# Side-chain replacements in a minibinder against a Halogeometricum borinquense acetyltransferase

The target is an acetyltransferase from Halogeometricum borinquense.

Target sequence: MSVRRARPGEYETLSRLQSFLAEPAPDLLAAADVVGTVFVSTAHRNRPVGYLLAVASDDGCHVAELVVHPEYRRTGRARDLLEALFDERPAESAVTVTVAAGNDAARSLYESVGFEESDCRPGYFDNDDAVVYRRTVE

Starting binder sequence: GKKWVRHDFQFPILGLKRILEANFPADNKKVLELKKEVDEFLEKNGDDAKKTYKFMNKVAGKLKEIADELR

The predicted pose of the binder on its target:
């Protein structure tokens, strides 16, 4: 298992992974080289099987998409992607992520890596509220 | 930093605005129009998390278009 930045030419592979998300942002992924960064989790033959798309600025970033192929879930890949992001952020910068209130697995993951609930917005998802998590990088 | 905490769900769109301000030519017509569009959206719809996240995707697409034209 390893994590690295996405390479030029991997867009089609990442787009296929994006299809596992309930709320994909295809223009954001296509603009990642302009608005942020993409980390990938790789399997055999250096193939991306998950990614984290972050919108990043000087004073913080937002995890816009985090996805792991279903066959590769529960192997620690999502945690590894988040840790790679944290390692690259300046100290004192904020990282945020938004999740459905009922997505217990994702919420447990975020809390385990130091995120804390910071906002809740009713009706963002069709049948659920949005919960916003925030972490300040050490 | 908690210097300004308006609403954390707005953080991503404000990040895109900072990227536009920091990394794009300030006197470019499309840059100025996009900044105005973002400001107008936040004024009218900034408390609506669903609309704000959908608008983020649109802004990113426009940033990519402008960046490609400047190359």
């Amino acid at each position: 298992m390893s994590v690295r930045r996405a390479r030029p030419g991997e867009y089609e592979t990442l787009s296929r992974l994006q299809s596992f998300l309930a709320e994909p942002a295809p223009d954001l992924l296509a603009a990642a080289d302009v608005v942020g960064t993409v980390f990938v989790s790789t399997a055999h033959r250096n193939r991306p099987v998950g990614y984290l798309l972050a919108v990043a600025s000087d004073d913080g970033c937002h995890v816009a998409e985090l996805v792991v192929h279903p066959e590769y879930r529960r192997t620690g890949r999502a945690r590894d992607l988040l840790e790679a992001l944290f390692d690259e952020r300046p100290a004192e910068s904020a990282v945020t992520v938004t999740v459905a209130a009922g997505n217990d697995a994702a919420r447990s993951l975020y809390e385990s890596v130091g995120f804390e609930e910071s906002d809740c917005r009713p009706g963002y998802f069709d049948n659920d509220d949005a919960v916003v998590y925030r972490r300040t990088v050490e | 930093g908690k210097k300004w905490v308006r609403h954390d769900f707005q953080f991503p769109i404000l990040g895109l605005k900072r990227i536009l301000e920091a990394n794009f030519p300030a006197d470019n017509k499309k840059v100025l129009e996009l900044k105005k569009e973002v400001d107008e959206f936040l004024e009218k719809n900034g408390d609506d998390a669903k609309k704000t996240y959908k608008f983020m995707n649109k802004v990113a697409g426009k940033l990519k278009e402008i960046a490609d034209e400047l190359r």

All structures and outcomes described here are computational predictions, not experimental measurements.

## Design 1: R18K

In terms of predicted binding, R18K is neither a gain nor a loss relative to the reference, the best design so far (here the starting binder). Arg18, on the binder's second strand, only grazes target Ser57 and Asp58, and lysine likewise grazes Asp58. Exchanging one flexible, positive side chain for another probably matters little at so marginal a contact. Arg18 stays.

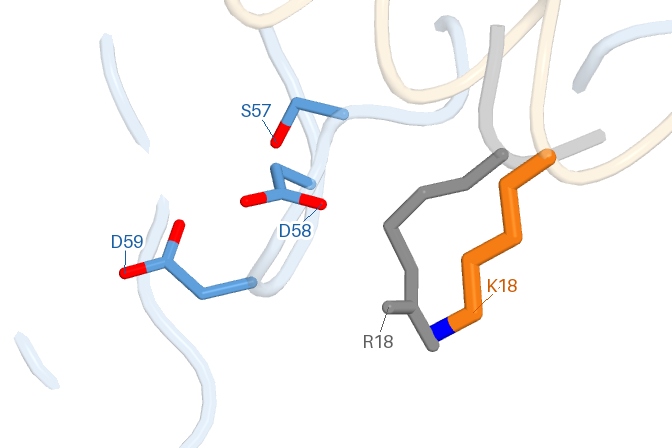
R18K near target Ser57, Asp58 and Asp59, with the old side chain in gray, the new one in orange and target residues in blue. These views use one predicted model apiece and draw its polar contacts as dashes; the text follows the consensus of the predictions, so the two can differ.

## Design 2: R18H and N57D

Introduced together, R18H and N57D are a predicted improvement for binding. His18 rests against target Asp58, which arginine scarcely reached. On the binder's second helix, Asp57 retains the asparagine's contacts with target Ala25 and Asp27 and its hydrogen bonds to the backbone of Asp27 and Leu28. It gives up the hydrogen bond to the Asp27 side chain and places a like charge nearby.

A carboxylate is a good acceptor for backbone NH groups, which may offset that repulsion, but neither replacement is tested alone. Both are carried forward in the new reference.

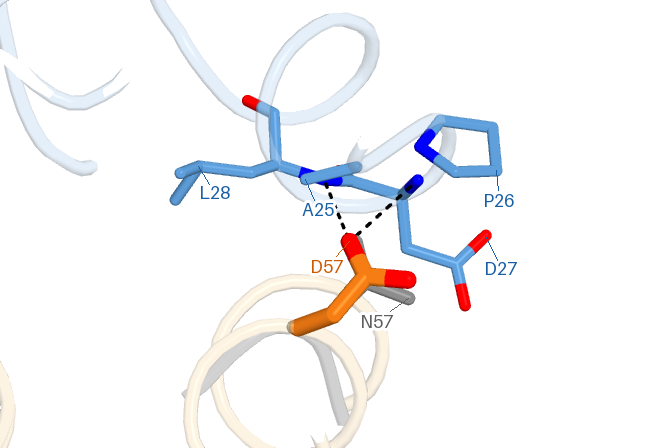
N57D beside target Ala25, Pro26, Asp27 and Leu28.

## Design 3: A60I

A60I is predicted to weaken binding severely. In the reference, Ala60 on the second helix sits against target Leu28, whereas the isoleucine variant cannot be placed reliably on the target. The likely reason is that a methyl group fits this space and a larger, branched side chain does not. Ala60 is retained.

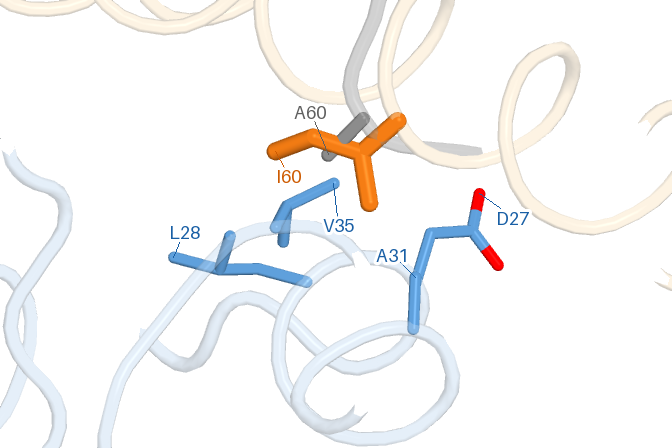
A60I with target Asp27, Leu28, Ala31 and Val35.

## Design 4: A60Y, K64R and A67V

The modeled complex suggests that A60Y, K64R and A67V greatly loosen binding compared with the reference. All lie on the second helix. Tyr60 reaches target Ala25 as well as Leu28, and Val67 reaches Ala31 as well as Val34. Lys64 lay against target Ala31 and formed a salt bridge with Asp33, while Arg64 lies against Asp27 and Ala30 and pairs with Asp27.

The binder shifts, and its Asp8 loses its bonds to target Ser118 and Arg134. Added bulk may displace the helix, although no single replacement can be blamed. None is kept.

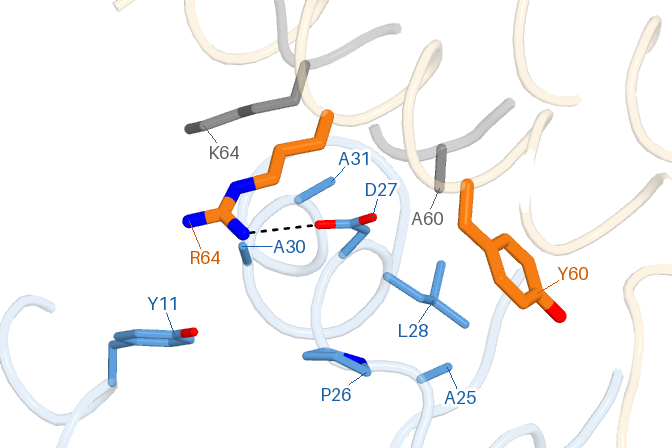
K64R and A60Y near target Ala25, Asp27, Leu28, Ala30 and Ala31.

## Design 5: L16M

For predicted binding, L16M is a step backward from the reference. Leu16, on the second strand, touches target Val35 and Val55, but methionine keeps only Val35. Binder Asp8 also loses its links to target Ser118 and Arg134, and new contacts elsewhere do not appear to compensate. In this binding arrangement, branched leucine may fill the space between the valines better than flexible methionine. Leu16 stays.

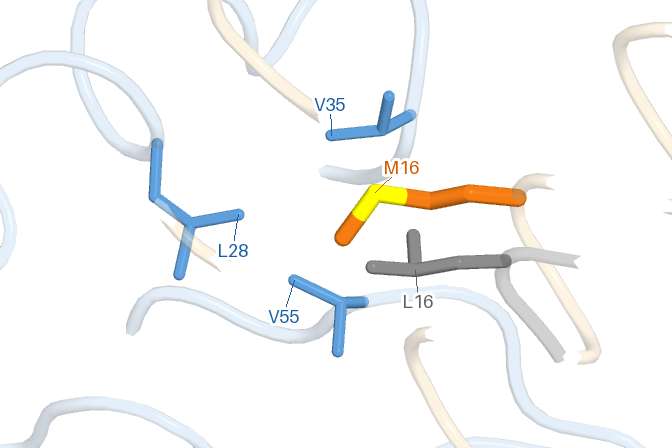
L16M among target Leu28, Val35 and Val55.

## Design 6: A60L

Introduced into the reference, A60L is a major setback for predicted binding. Where Ala60 met target Leu28, leucine leaves the model without a credible complex. Leucine suits helices well, so its resemblance to the isoleucine result points to size as the probable problem. The replacement is dropped.

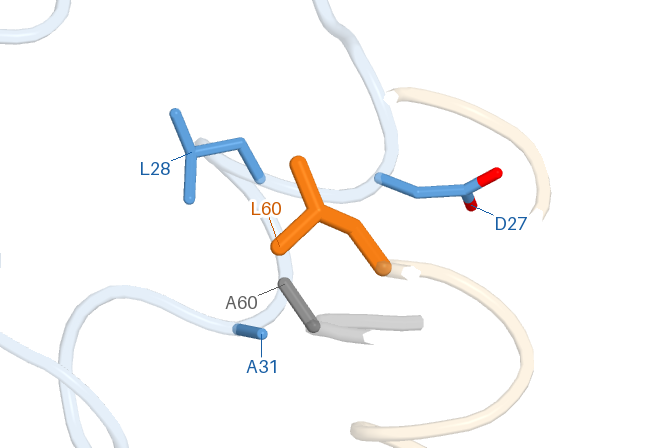
A60L next to target Asp27, Leu28 and Ala31.

## Design 7: F11I, G15R and A60L

The expected effect of F11I, G15R and A60L is to weaken binding sharply. In the reference, Phe11 on the first strand lies against target Ser57, Asp59, Gly60, Cys61 and Thr96, and loop residue Gly15 skims Ala56 and Ser57. The variant has no dependable placement. Because A60L does this alone, the result says little about its companions. None is carried forward.

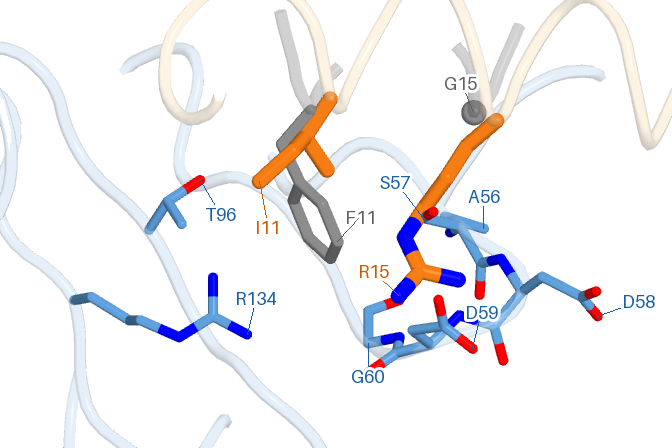
F11I and G15R, with the variant overlaid on the reference pose, near target Ala56, Ser57, Asp59, Gly60 and Thr96.

## Design 8: D8Y and L63F

Modeling suggests that D8Y and L63F leave binding far looser than in the reference. Asp8, on the first strand, hydrogen-bonds to target Ser118 and forms a salt bridge with Arg134, while Leu63 on the second helix contacts Val35. With aromatic rings at both positions, no trustworthy complex emerges. Either ring could crowd the interface, but their effects cannot be separated. Both are discarded.

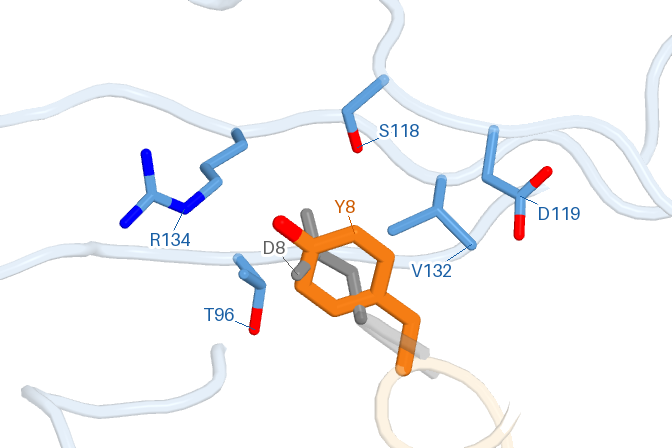
D8Y near target Ser118, Asp119, Val132 and Arg134.

## Design 9: F24E, A49G and K50R

In terms of computed binding, F24E, A49G and K50R together fall behind the reference. On the second strand, Phe24 covers target Val34, whereas glutamate finds no lasting partner. On the second helix, Gly49 trades alanine's packing with target Arg121 and Tyr124 for a backbone hydrogen bond to Tyr124. Arg50 touches target Phe125, giving up lysine's contact with Tyr124 and salt bridge with Asp126.

Reduced nonpolar contact and the lost charge pair may each contribute. The reference is unchanged.

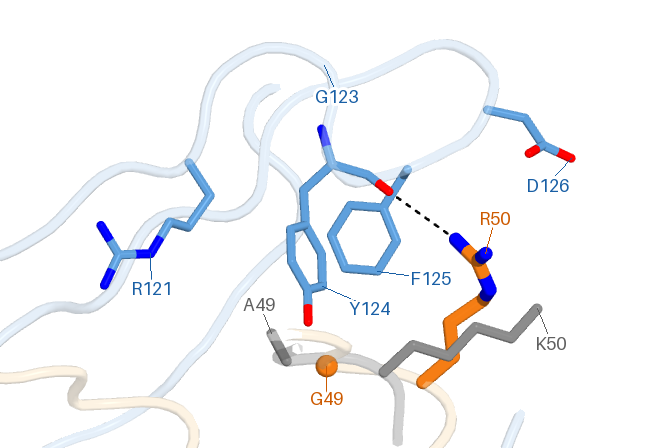
K50R and A49G beside target Arg121, Tyr124, Phe125 and Asp126.

## Design 10: I19V

Placed in this binder, I19V is predicted to be neutral for binding. Both side chains contact target Val35 from the second strand. Valine keeps the branched, nonpolar character that suits a strand, and the extra carbon of isoleucine seems dispensable. Ile19 remains.

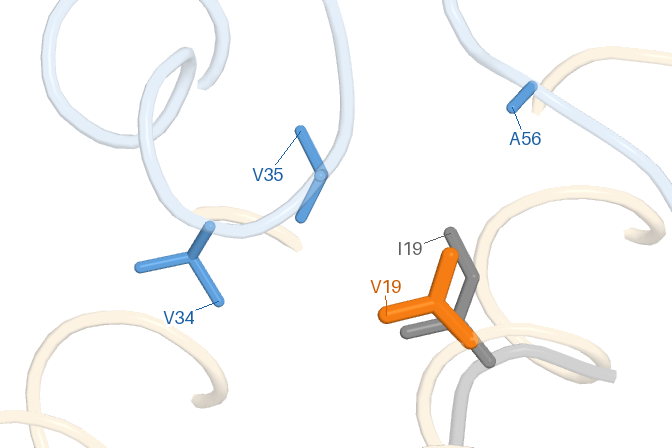
I19V with target Val34, Val35 and Ala56.

## Design 11: D8N

D8N is expected to leave binding about as it is. Asn8 loses the aspartate's hydrogen bond to target Ser118 and salt bridge with Arg134, and only brushes Asp119 and Val132. Meanwhile, binder Asp47 gains a salt bridge with target Arg121. Either this compensates or the original bonds contribute little. Asp8 stays.

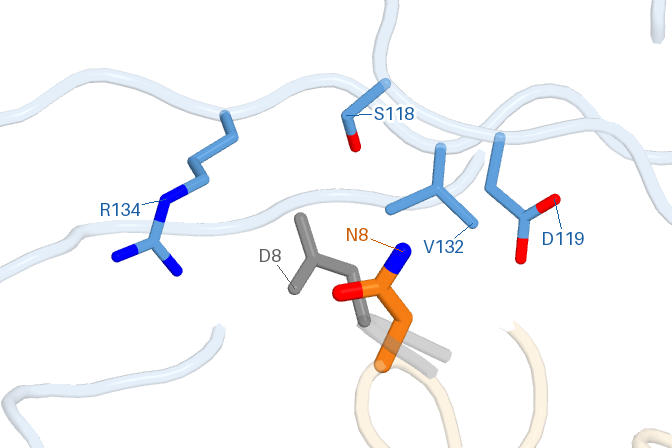
D8N near target Ser118, Asp119, Val132 and Arg134.

## Design 12: L63S

The modeled complex indicates that L63S loosens binding relative to the reference. Leu63 sits firmly against target Val35, while serine hardly reaches Val34 or Val35. A short, polar side chain probably covers this hydrophobic patch poorly. Leu63 is retained.

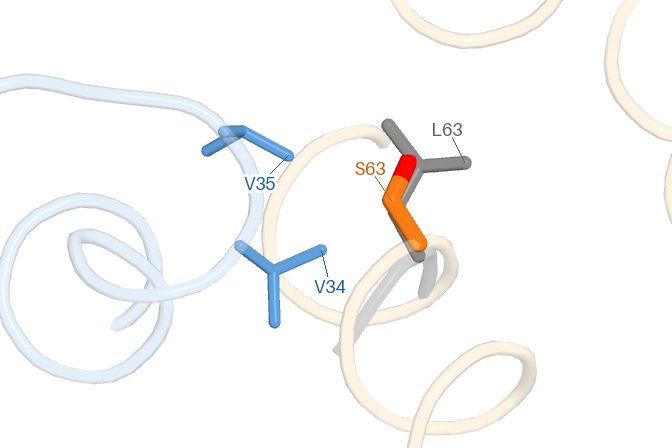
L63S opposite target Val34 and Val35.

## Design 13: F11L and A49K

As regards predicted binding, F11L and A49K are a step down from the reference. Leu11 makes only glancing contacts around target Ser57, Asp59 and Thr96, where the phenylalanine ring lay closely. Lys49 keeps contact with target Tyr124 and adds a hydrogen bond from its own backbone, but loses Arg121. Poorer filling at position 11 or a positive charge near target Arg121 could be responsible. Neither replacement is kept.

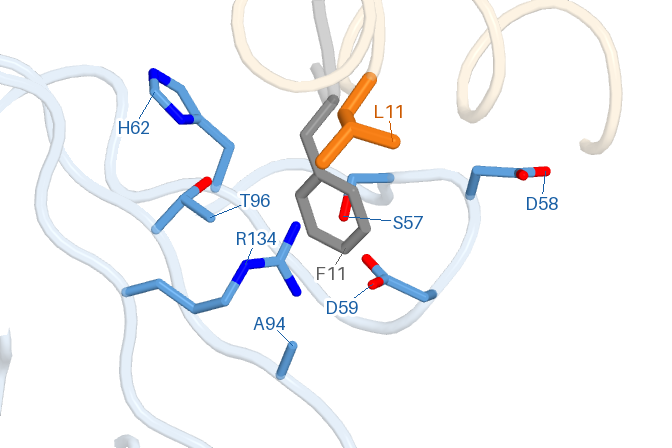
F11L near target Ser57, Asp58, Asp59, Thr96 and Arg134.

## Design 14: F11P, L16V and G61V

Introduced together, F11P, L16V and G61V are a severe setback for predicted binding, and the model finds no convincing complex. Proline removes the Phe11 ring and a backbone NH from the first strand. Valine shortens the side chain that reached target Val35 and Val55 from position 16, and adds bulk on the second helix where Gly61 skimmed target Asp27. Any of these could contribute, and all are dropped.

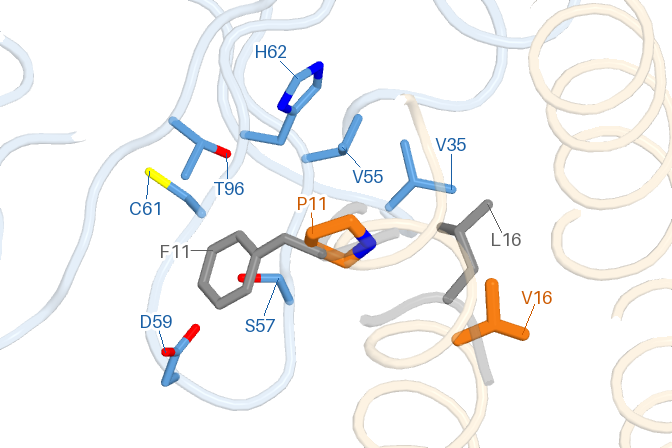
F11P and L16V with target Val35, Val55, Ser57, Cys61 and Thr96.

## Design 15: E21S

E21S is predicted to strengthen binding. Neither glutamate nor serine at this second-strand position makes a persistent target contact. Elsewhere, binder Phe11, His18 and Tyr53 gain contacts with target His62, Ser57 and Ala25, respectively, while binder Leu16 loses target Val55. Removing a negative charge might help against this acidic target, but the contacts do not clearly explain the gain. This design becomes the reference.

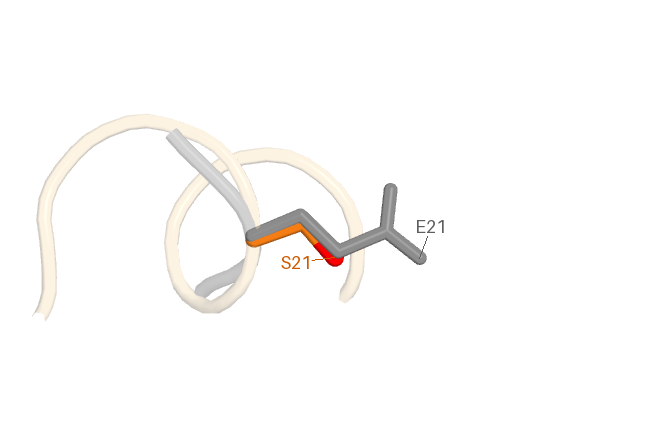
E21S, with no target residue close enough to be drawn.

## Design 16: L16R, A49D and T52V

The modeled complex suggests that L16R, A49D and T52V tighten binding substantially compared with the reference. Leu16 touched target Val35, whereas Arg16 lies against Thr96 and hydrogen-bonds to it. Asp49 keeps the alanine's contact with target Tyr124 and adds a salt bridge with Arg121. Position 52, on the second helix, has no stable target contact as threonine or valine.

The binder also repositions. Its loop residue Leu14 now meets target Thr98, Arg121 and Tyr124, while binder Trp4, Phe9 and Phe11 lose contacts. The new polar pairings and altered fit plausibly act together, but no replacement is isolated. All are carried forward.

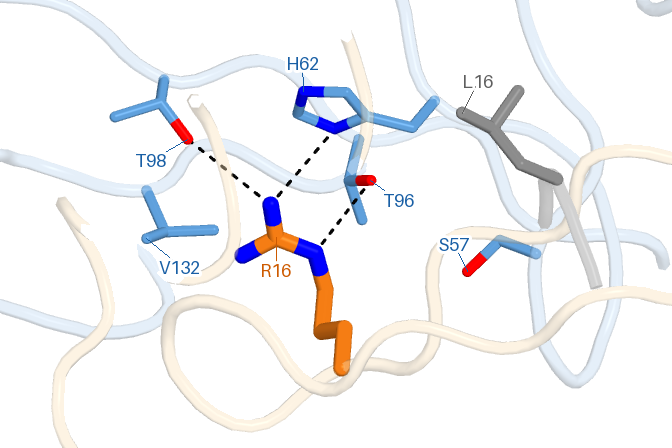
L16R, with the previous binder overlaid on the new pose, near target Ser57, His62, Thr96 and Thr98.

## The final binder and what the target favors

Design 16 is the best overall, with a confidently modeled interface and predicted binding far better than at the start. It carries L16R, R18H, E21S, A49D, T52V and N57D.

Final binder sequence: GKKWVRHDFQFPILGRKHILSANFPADNKKVLELKKEVDEFLEKNGDDDKKVYKFMDKVAGKLKEIADELR

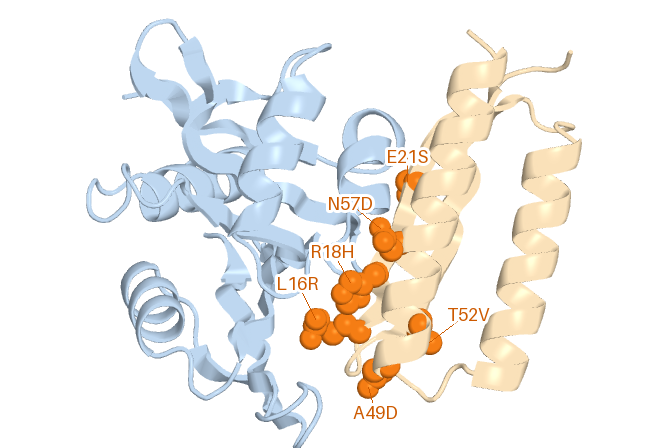
The final complex, with the target in pale blue, the binder in pale orange and side chains that differ from the start as orange spheres.

The predictions favor a second helix that fits closely against target Leu28, Val34 and Val35. The clearest evidence supports a small alanine at binder position 60 and a hydrophobic leucine at 63. Around them, Ala67 meets target Val34, Asp57 accepts hydrogen bonds from the backbone of target Asp27 and Leu28, and Lys64 and Arg71 pair with target Asp33.

The binder's second strand supplies another part of the modeled interface. Arg16 and His18 hydrogen-bond to target Thr96 and His62, respectively, Ile19 pairs backbone to backbone with target Ala56, and nonpolar Leu20 and Ala22 cover target Val35 and Val34. Around target Tyr124, the favored design combines hydrophobic Leu14 with complementary charges: Asp49 for target Arg121 and Lys50 for target Asp126. These preferences rest on the final model and on combined replacements, so they are less certain individually.

The predictions disfavor bulk at position 60, a small polar residue at 63 and, in the earlier arrangement, methionine at 16. They tolerate the conservative replacements tested at positions 8, 18 and 19, and they favor serine over glutamate at 21 despite its lack of direct contact.